Scientist: How does a nanobody grip a site where greasy and aromatic side chains mix with polar groups, across both strands and loops? The target is a lipoprotein from Spiroplasma.

The target sequence is: MKKILSILGTINLLWISTTSLVSCHDSNTFTEKTNDVGEWKGVSLPLNYFIKNNDNKYYAISHLQQNNWIINLFYNDNNLNKLVLEPNYKVWQWKLDTIPNLPKINKQGNIVLE

The starting nanobody, numbered sequentially like the target, is: QVQLQESGGGLVQAGGSLRLSCAASGGTISHLYLAWFRQAPGKAREFAAGIDLNGGSTDYEDSVKGRFTISRDNAKNTMYLQMNSLKPEDTAVYYCAALKIWQDGYGRPPENYDYWGKGTQVTVSS

A model of the two together, with the target as the first chain:
Amino acid sequence: MKKILSILGTINLLWISTTSLVSCHDSNTFTEKTNDVGEWKGVSLPLNYFIKNNDNKYYAISHLQQNNWIINLFYNDNNLNKLVLEPNYKVWQWKLDTIPNLPKINKQGNIVLE
Amino acid sequence: QVQLQESGGGLVQAGGSLRLSCAASGGTISHLYLAWFRQAPGKAREFAAGIDLNGGSTDYEDSVKGRFTISRDNAKNTMYLQMNSLKPEDTAVYYCAALKIWQDGYGRPPENYDYWGKGTQVTVSS
């Protein structure tokens, strides 16, 4: 059984965005290119995209944590805590105006349809 | 910012039923993972039930499974907890909560939640 890290620890790693923002302003660095899967559009975003943009779309972001792929789902509006991306993050944007649920991922951290 | 307000609490006899509501304002719940927590006298706040953004997946603490049903109506900006077969042990303040960034396994610890209601008292008499 995978050990689930405490959410405080995980959130601190993922959402310490203000400290990271001060130290990392490289808008020429982008996340890994991803392929479309169903209604999830693969996107490559500058690492500061969610600092600068509230585009009112749903995003799914997978990243490797302690050798396990983890995926997050959120809506990018003005209520989102600021997020600084990393180059090895995989990012998808929901294509529809409907409400998605958290997608599943394979062992390579890519969205799979069920 | 989303603001949450519970209603529907009260006094009920054992074996009875209550339906709690959590109405949201200042934003939509459609983007949020939602949950009910409860805090009995002298105890820590504990997860009771949780529900994914469009209602496709639910999660229940073992002690309430089969008796409580969480649901959401995103069009009415409201979440519900139907509580059946109530026991004196269900006596608690019930809180609704919302989480902006949803990840599997994040729904049970209360410290992960971004928005909280003020709570509604449920008292189950013998």

Colleague: It has to cover the greasy patches while giving buried polar groups hydrogen-bond partners. None of these binders has been made or tested; all structures and outcomes are predictions.

Initially, the binder's H31 in CDR1 hydrogen-bonds to target Y58, and CDR2 lies against target I99 and N101. In CDR3, binder residues 100 to 103 follow the target's strand around L73 and its loop around L80.

Scientist: Do G to S at position 105 and P to D at position 109 make a better binder?

Colleague: No, predicted binding is about the same. Neither CDR3 position has a steady contact before or after, which may explain the tolerance. The starting design remains the current lead.

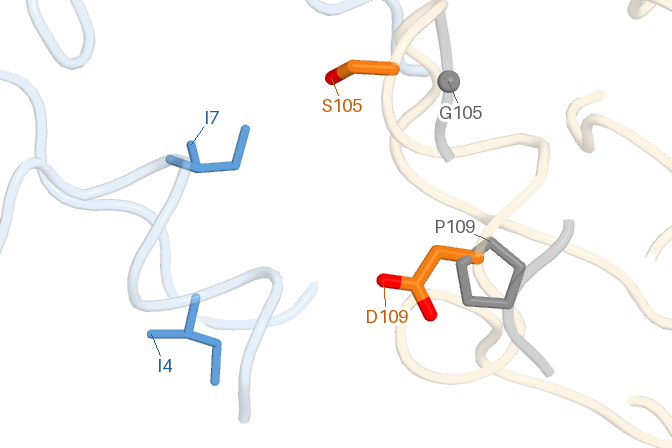
G105S and P109D near target I4 and I7, with old side chains gray, new ones orange and target residues blue. Here and below, any dashes link polar atoms that lie close in one sampled model; only those that persist from model to model count as bonds in the text.

Scientist: How does S to R at position 30 rank against the current lead?

Colleague: Above it in predicted binding, so it becomes the current lead. This CDR1 serine only grazes target Y58 and I99. Arginine packs against I99 and hydrogen-bonds to the backbone of target D97. Its long stem and polar tip apparently outweigh some lost CDR2 contacts with target Y58 and N101.

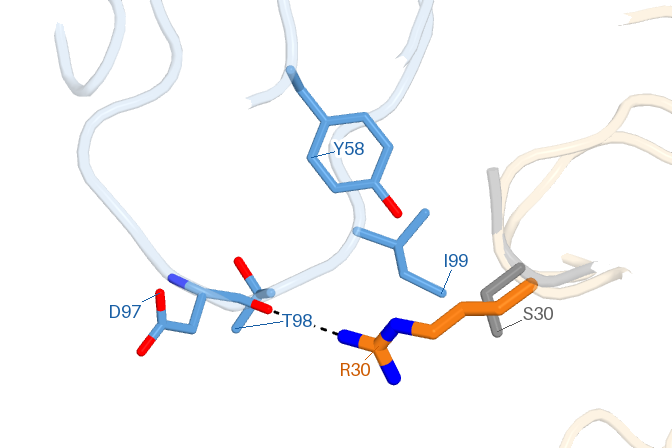
S30R beside target Y58, D97, T98 and I99.

Scientist: Do R to A at position 30 and D to A at position 104 loosen the hold?

Colleague: Yes, the predicted hold is weaker. Alanine at 30 gives up the bond to target D97 and scarcely reaches I99. Position 104 in CDR3 brushes target I71 and L102 either way, so losing arginine is the likelier cause.

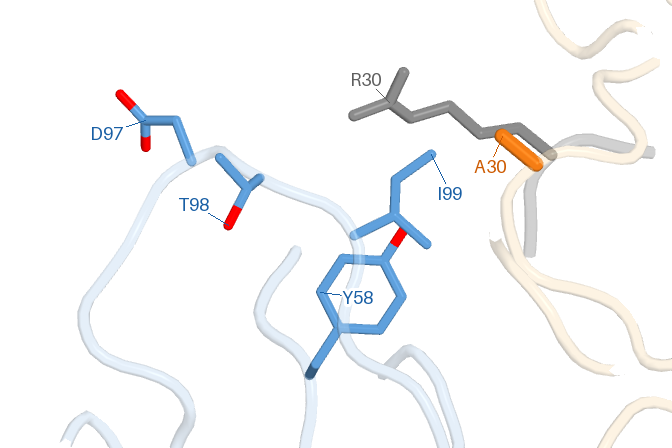
R30A beside target Y58, D97, T98 and I99.

Scientist: Is binding improved by D to E at position 104 with Y to L at position 113?

Colleague: No, it is predicted to be far worse. Binder D104 only skims the target and Y113, also in CDR3, has no steady contact. The mutant cannot be placed reliably on the target, so there are no new contacts to interpret.

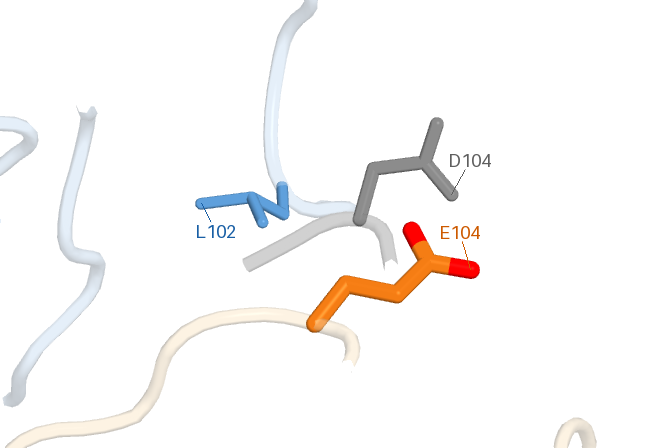
D104E near target L102.

Scientist: Where does I to T at position 101 rank?

Colleague: Below the current lead in the predictions. This CDR3 isoleucine packs against target N72, F74 and L80. Threonine keeps the first two but loses L80, suggesting that a smaller, more polar side chain suits this greasy patch poorly.

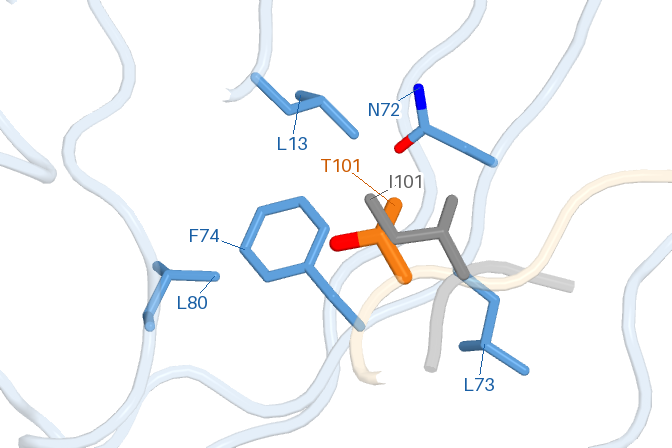
I101T among target L13, N72, L73, F74 and L80.

Scientist: Does Y to N at position 113 weaken the grip?

Colleague: Yes, the predicted loss is large. Neither residue holds the target, yet the binder shifts. Its R30 loses target D97 and I99, while its L53 regains target Y58. Perhaps the tyrosine supports the shape of CDR3, which would also fit the earlier leucine mutant.

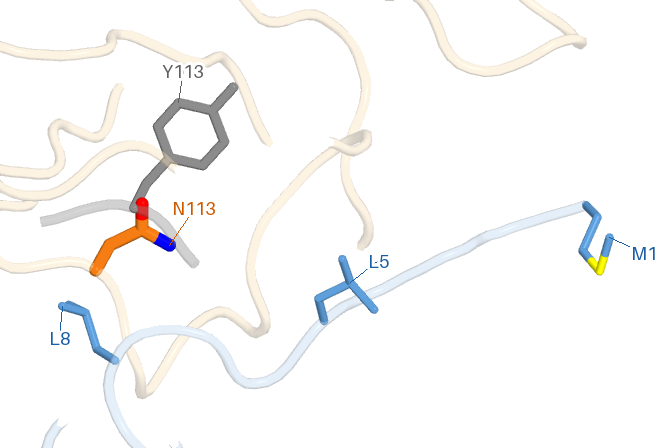
Y113N with target M1, L5 and L8.

Scientist: Does W to V at position 102 make a better binder?

Colleague: No, the prediction is about level, so tryptophan stays. Both residues pair backbone to backbone with target L73 and pack on target L102, so the large ring seems dispensable. Elsewhere, binder I101 loses target F74, while binder Q103 and Y106 gain contacts with target N72 and N12, respectively.

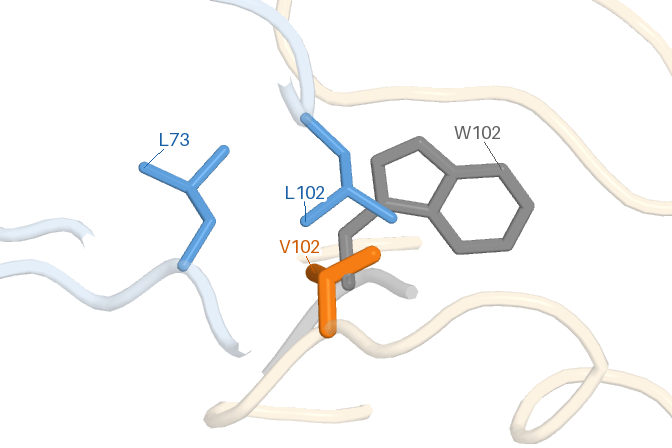
W102V beside target L73 and L102.

Scientist: How do E to D at position 111 and D to E at position 114 compare with the current lead?

Colleague: They fall below it in predicted binding. Neither original CDR3 residue has a steady contact. D111 grazes target M1 and K3, and E114 grazes target N81, but binder I101 loses target L80. The charges are unchanged, so side-chain length may matter.

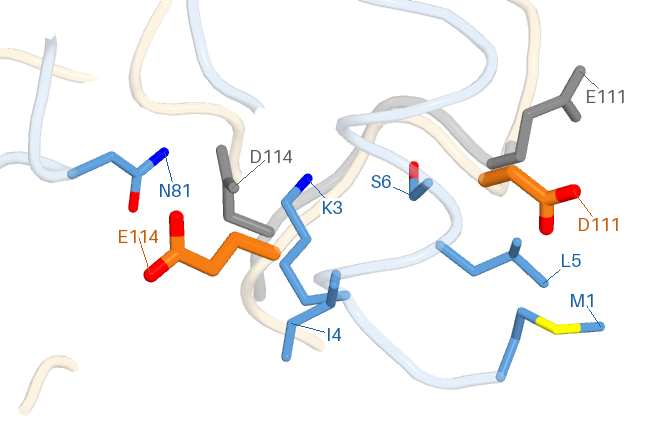
E111D and D114E with target M1, K3, I4, L5, S6 and N81.

Scientist: Do H to R at position 31 and P to E at position 110 reduce the hold?

Colleague: Yes, greatly, according to the prediction. Arginine still packs on target Y58 and Y75, trading histidine's hydrogen bond to Y58 for one to Y75 and a salt bridge with target D77. Binder R30 loses its bond to target D97. Position 110 makes no steady contact either way, but losing proline might loosen CDR3, so either mutation could be responsible.

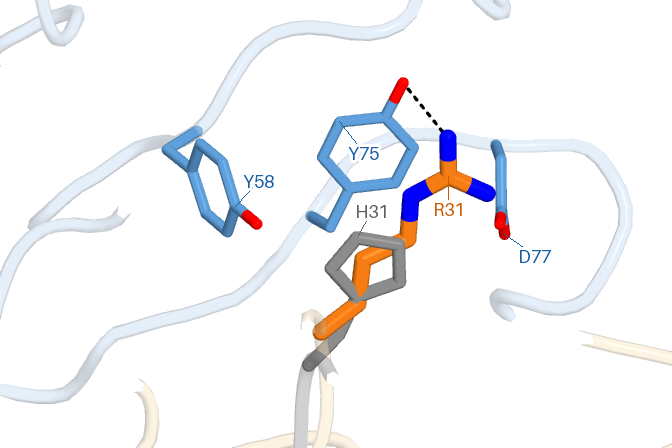
H31R beside target Y58, Y75 and D77.

Scientist: Does D to E at position 114 help on its own?

Colleague: No, predicted binding is worse. Neither acid contacts the target steadily, but the binder moves and its H31 stops packing on target Y58. The effect seems indirect, and could account for the earlier pairing with position 111.

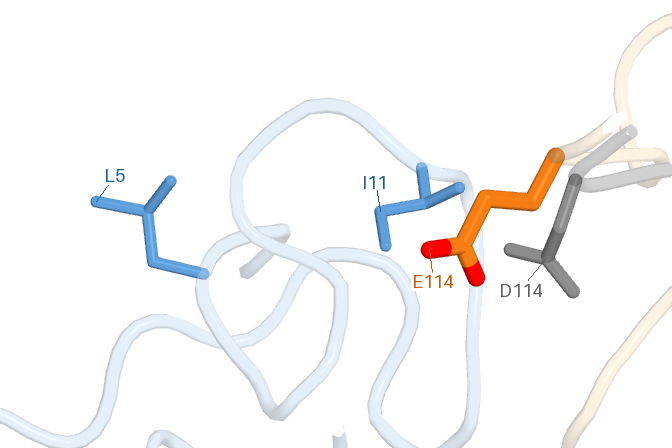
D114E with target L5 and I11.

Scientist: Where do R to D at position 30 and N to D at position 54 rank?

Colleague: Far below the current lead in predicted binding. Both aspartates still pack on target I99, but position 30 loses its bond to target D97, and position 54 in CDR2 loses its bonds to target N101 and the I99 backbone. Binder Q1 gains one to target N79. Aspartate's side chain cannot donate hydrogen bonds, and D97 may repel the added charge.

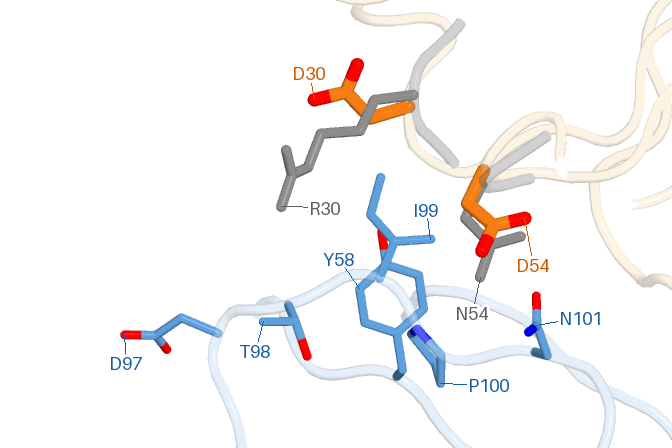
N54D and R30D with target Y58, D97, T98, I99, P100 and N101.

Scientist: Does E to V at position 111 loosen the hold?

Colleague: Yes, the modelled hold is much weaker. Neither residue has a steady contact. The binder shifts, gaining contacts with target Y58, I71 and L73, although its H31 stops packing on Y58. Those changes do not explain so large a drop.

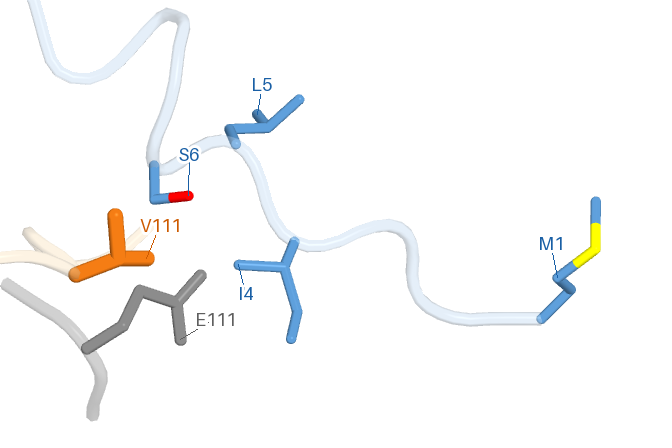
E111V with target M1, I4, L5 and S6.

Scientist: Do R to W at position 30 and I to V at position 101 improve binding?

Colleague: No, it is predicted to be worse. Tryptophan keeps target I99 but loses the D97 bond. Valine keeps target N72 and F74 and picks up I7, but misses L80, as threonine does. The binder shifts and CDR2 regains contacts with target Y58 and N101, apparently without compensating.

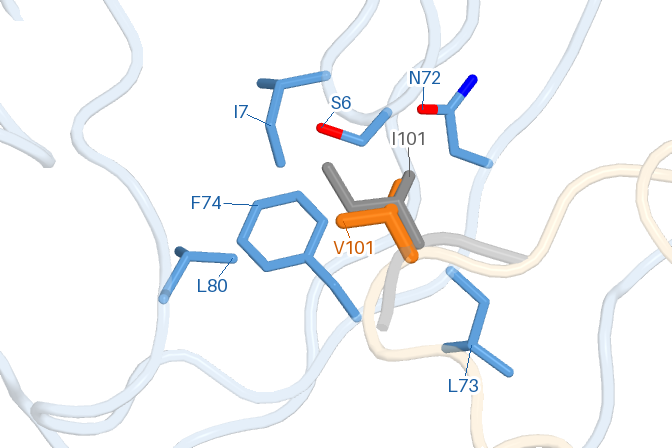
I101V among target S6, I7, N72, L73, F74 and L80.

Scientist: How does Q to S at position 103 rank?

Colleague: Higher in predicted binding, making it the current lead. Glutamine rests on target I70, whereas serine hydrogen-bonds to the backbone of target I71 and packs on N72. A short hydroxyl side chain seems to fit close against this strand. Binder D104 also settles on target L102, and binder Y106 bonds to N72.

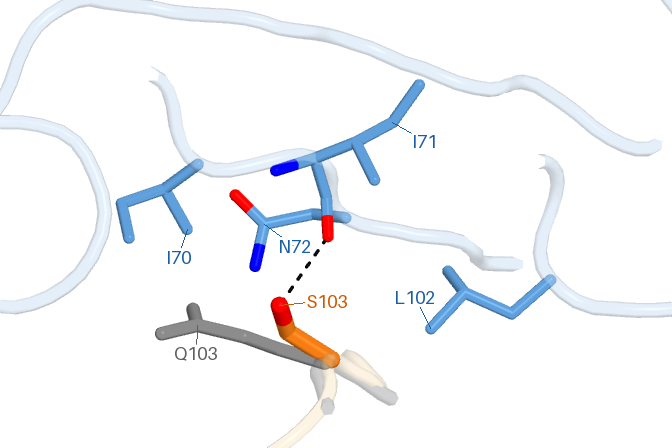
Q103S beside target I70, I71, N72 and L102.

Scientist: Do D to S at position 52 and D to E at position 104 weaken the grip?

Colleague: No, the predicted grip is firmer, and both join the current lead. Position 52 in CDR2 goes from grazing target N101 to no steady contact. Position 104 goes from packing on target L102 to brushing I71, L102 and K104. Binder Y106 switches its hydrogen bond from target N72 to Q65. The contacts explain little, and neither mutation can take the credit alone. Still, glutamate's tolerance here points toward position 113 in its earlier pairing.

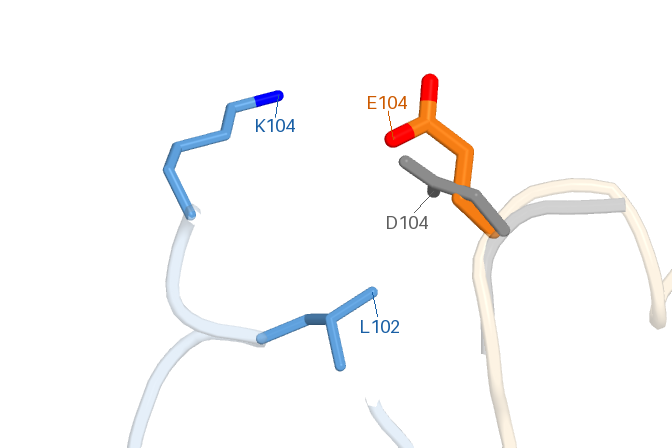
D104E near target L102 and K104.

Scientist: Do S to R at position 103 and Y to W at position 106 make a better binder?

Colleague: No, a far worse one in the predictions. Arginine packs on target I70 and N72 and bonds to Q65, but gives up serine's bond to the I71 backbone. Tryptophan loses tyrosine's bond to Q65 and finds no steady partner. Binder H31 regains packing on target Y58, but the added bulk in CDR3 may fit poorly.

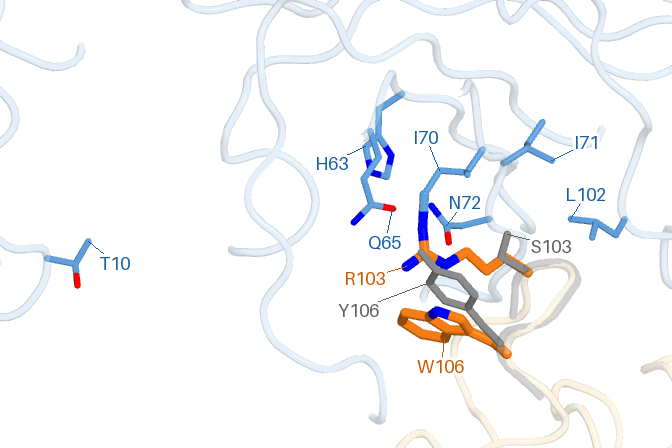
S103R and Y106W with target T10, H63, Q65, I70, I71, N72 and L102.

Scientist: Where does K to Y at position 100 rank?

Colleague: Below the current lead in predicted binding. Lysine packs on target N79 and bonds to its backbone. Tyrosine packs on target N79 and L80 and bonds instead to D77 and the Y75 backbone. The extra contacts do not explain the drop; perhaps lysine's positive charge suits a loop carrying D77.

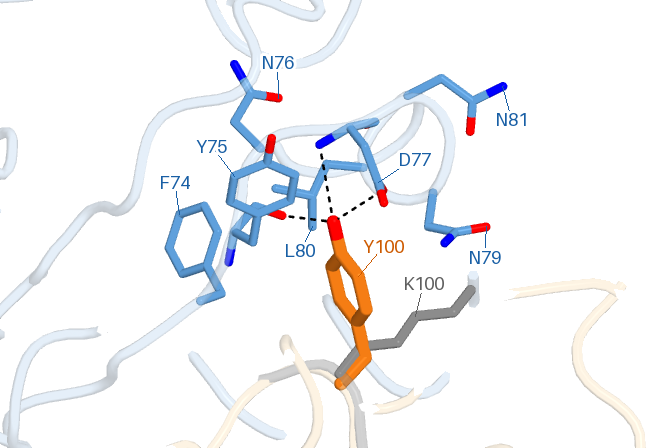
K100Y with target F74, Y75, N76, D77, N79, L80 and N81.

Scientist: Which design is best overall?

Colleague: The one carrying S to R at position 30, D to S at position 52, Q to S at position 103 and D to E at position 104. Its predicted binding is far better than the starting design's, and its interface is modelled with confidence.

Its sequence is: QVQLQESGGGLVQAGGSLRLSCAASGGTIRHLYLAWFRQAPGKAREFAAGISLNGGSTDYEDSVKGRFTISRDNAKNTMYLQMNSLKPEDTAVYYCAALKIWSEGYGRPPENYDYWGKGTQVTVSS

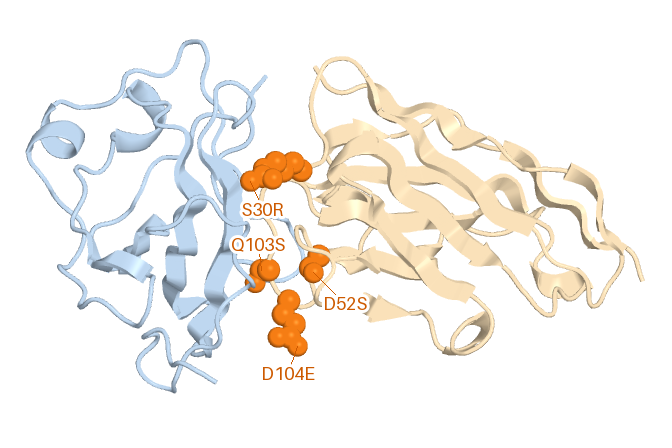
The final complex, with the target pale blue, the binder pale orange and side chains that differ from the start as orange spheres.

Scientist: So what does this target want from a binder?

Colleague: In CDR3, the predictions favor lysine at 100 against target N79, and a hydrophobic residue at 101 long enough to span target F74 and L80. Position 102 pairs its backbone with target L73 and accepts tryptophan or valine. A small hydroxyl at 103 reaches the target's I71 backbone, and tyrosine at 106 bonds to target Q65.

In CDR1 they favor arginine at 30 against target I99, although its D97 bond is absent from the final model. The binder also keeps H31 bonded to target Y58, greasy L53 against target Y58, L73 and I99, and neutral N54 bonded to target I99 and N101.

They argue against shortening 101, placing acids at both 30 and 54, or enlarging 103 and 106 together. They also favor leaving binder E111, Y113 and D114 alone, even though none steadily touches the target.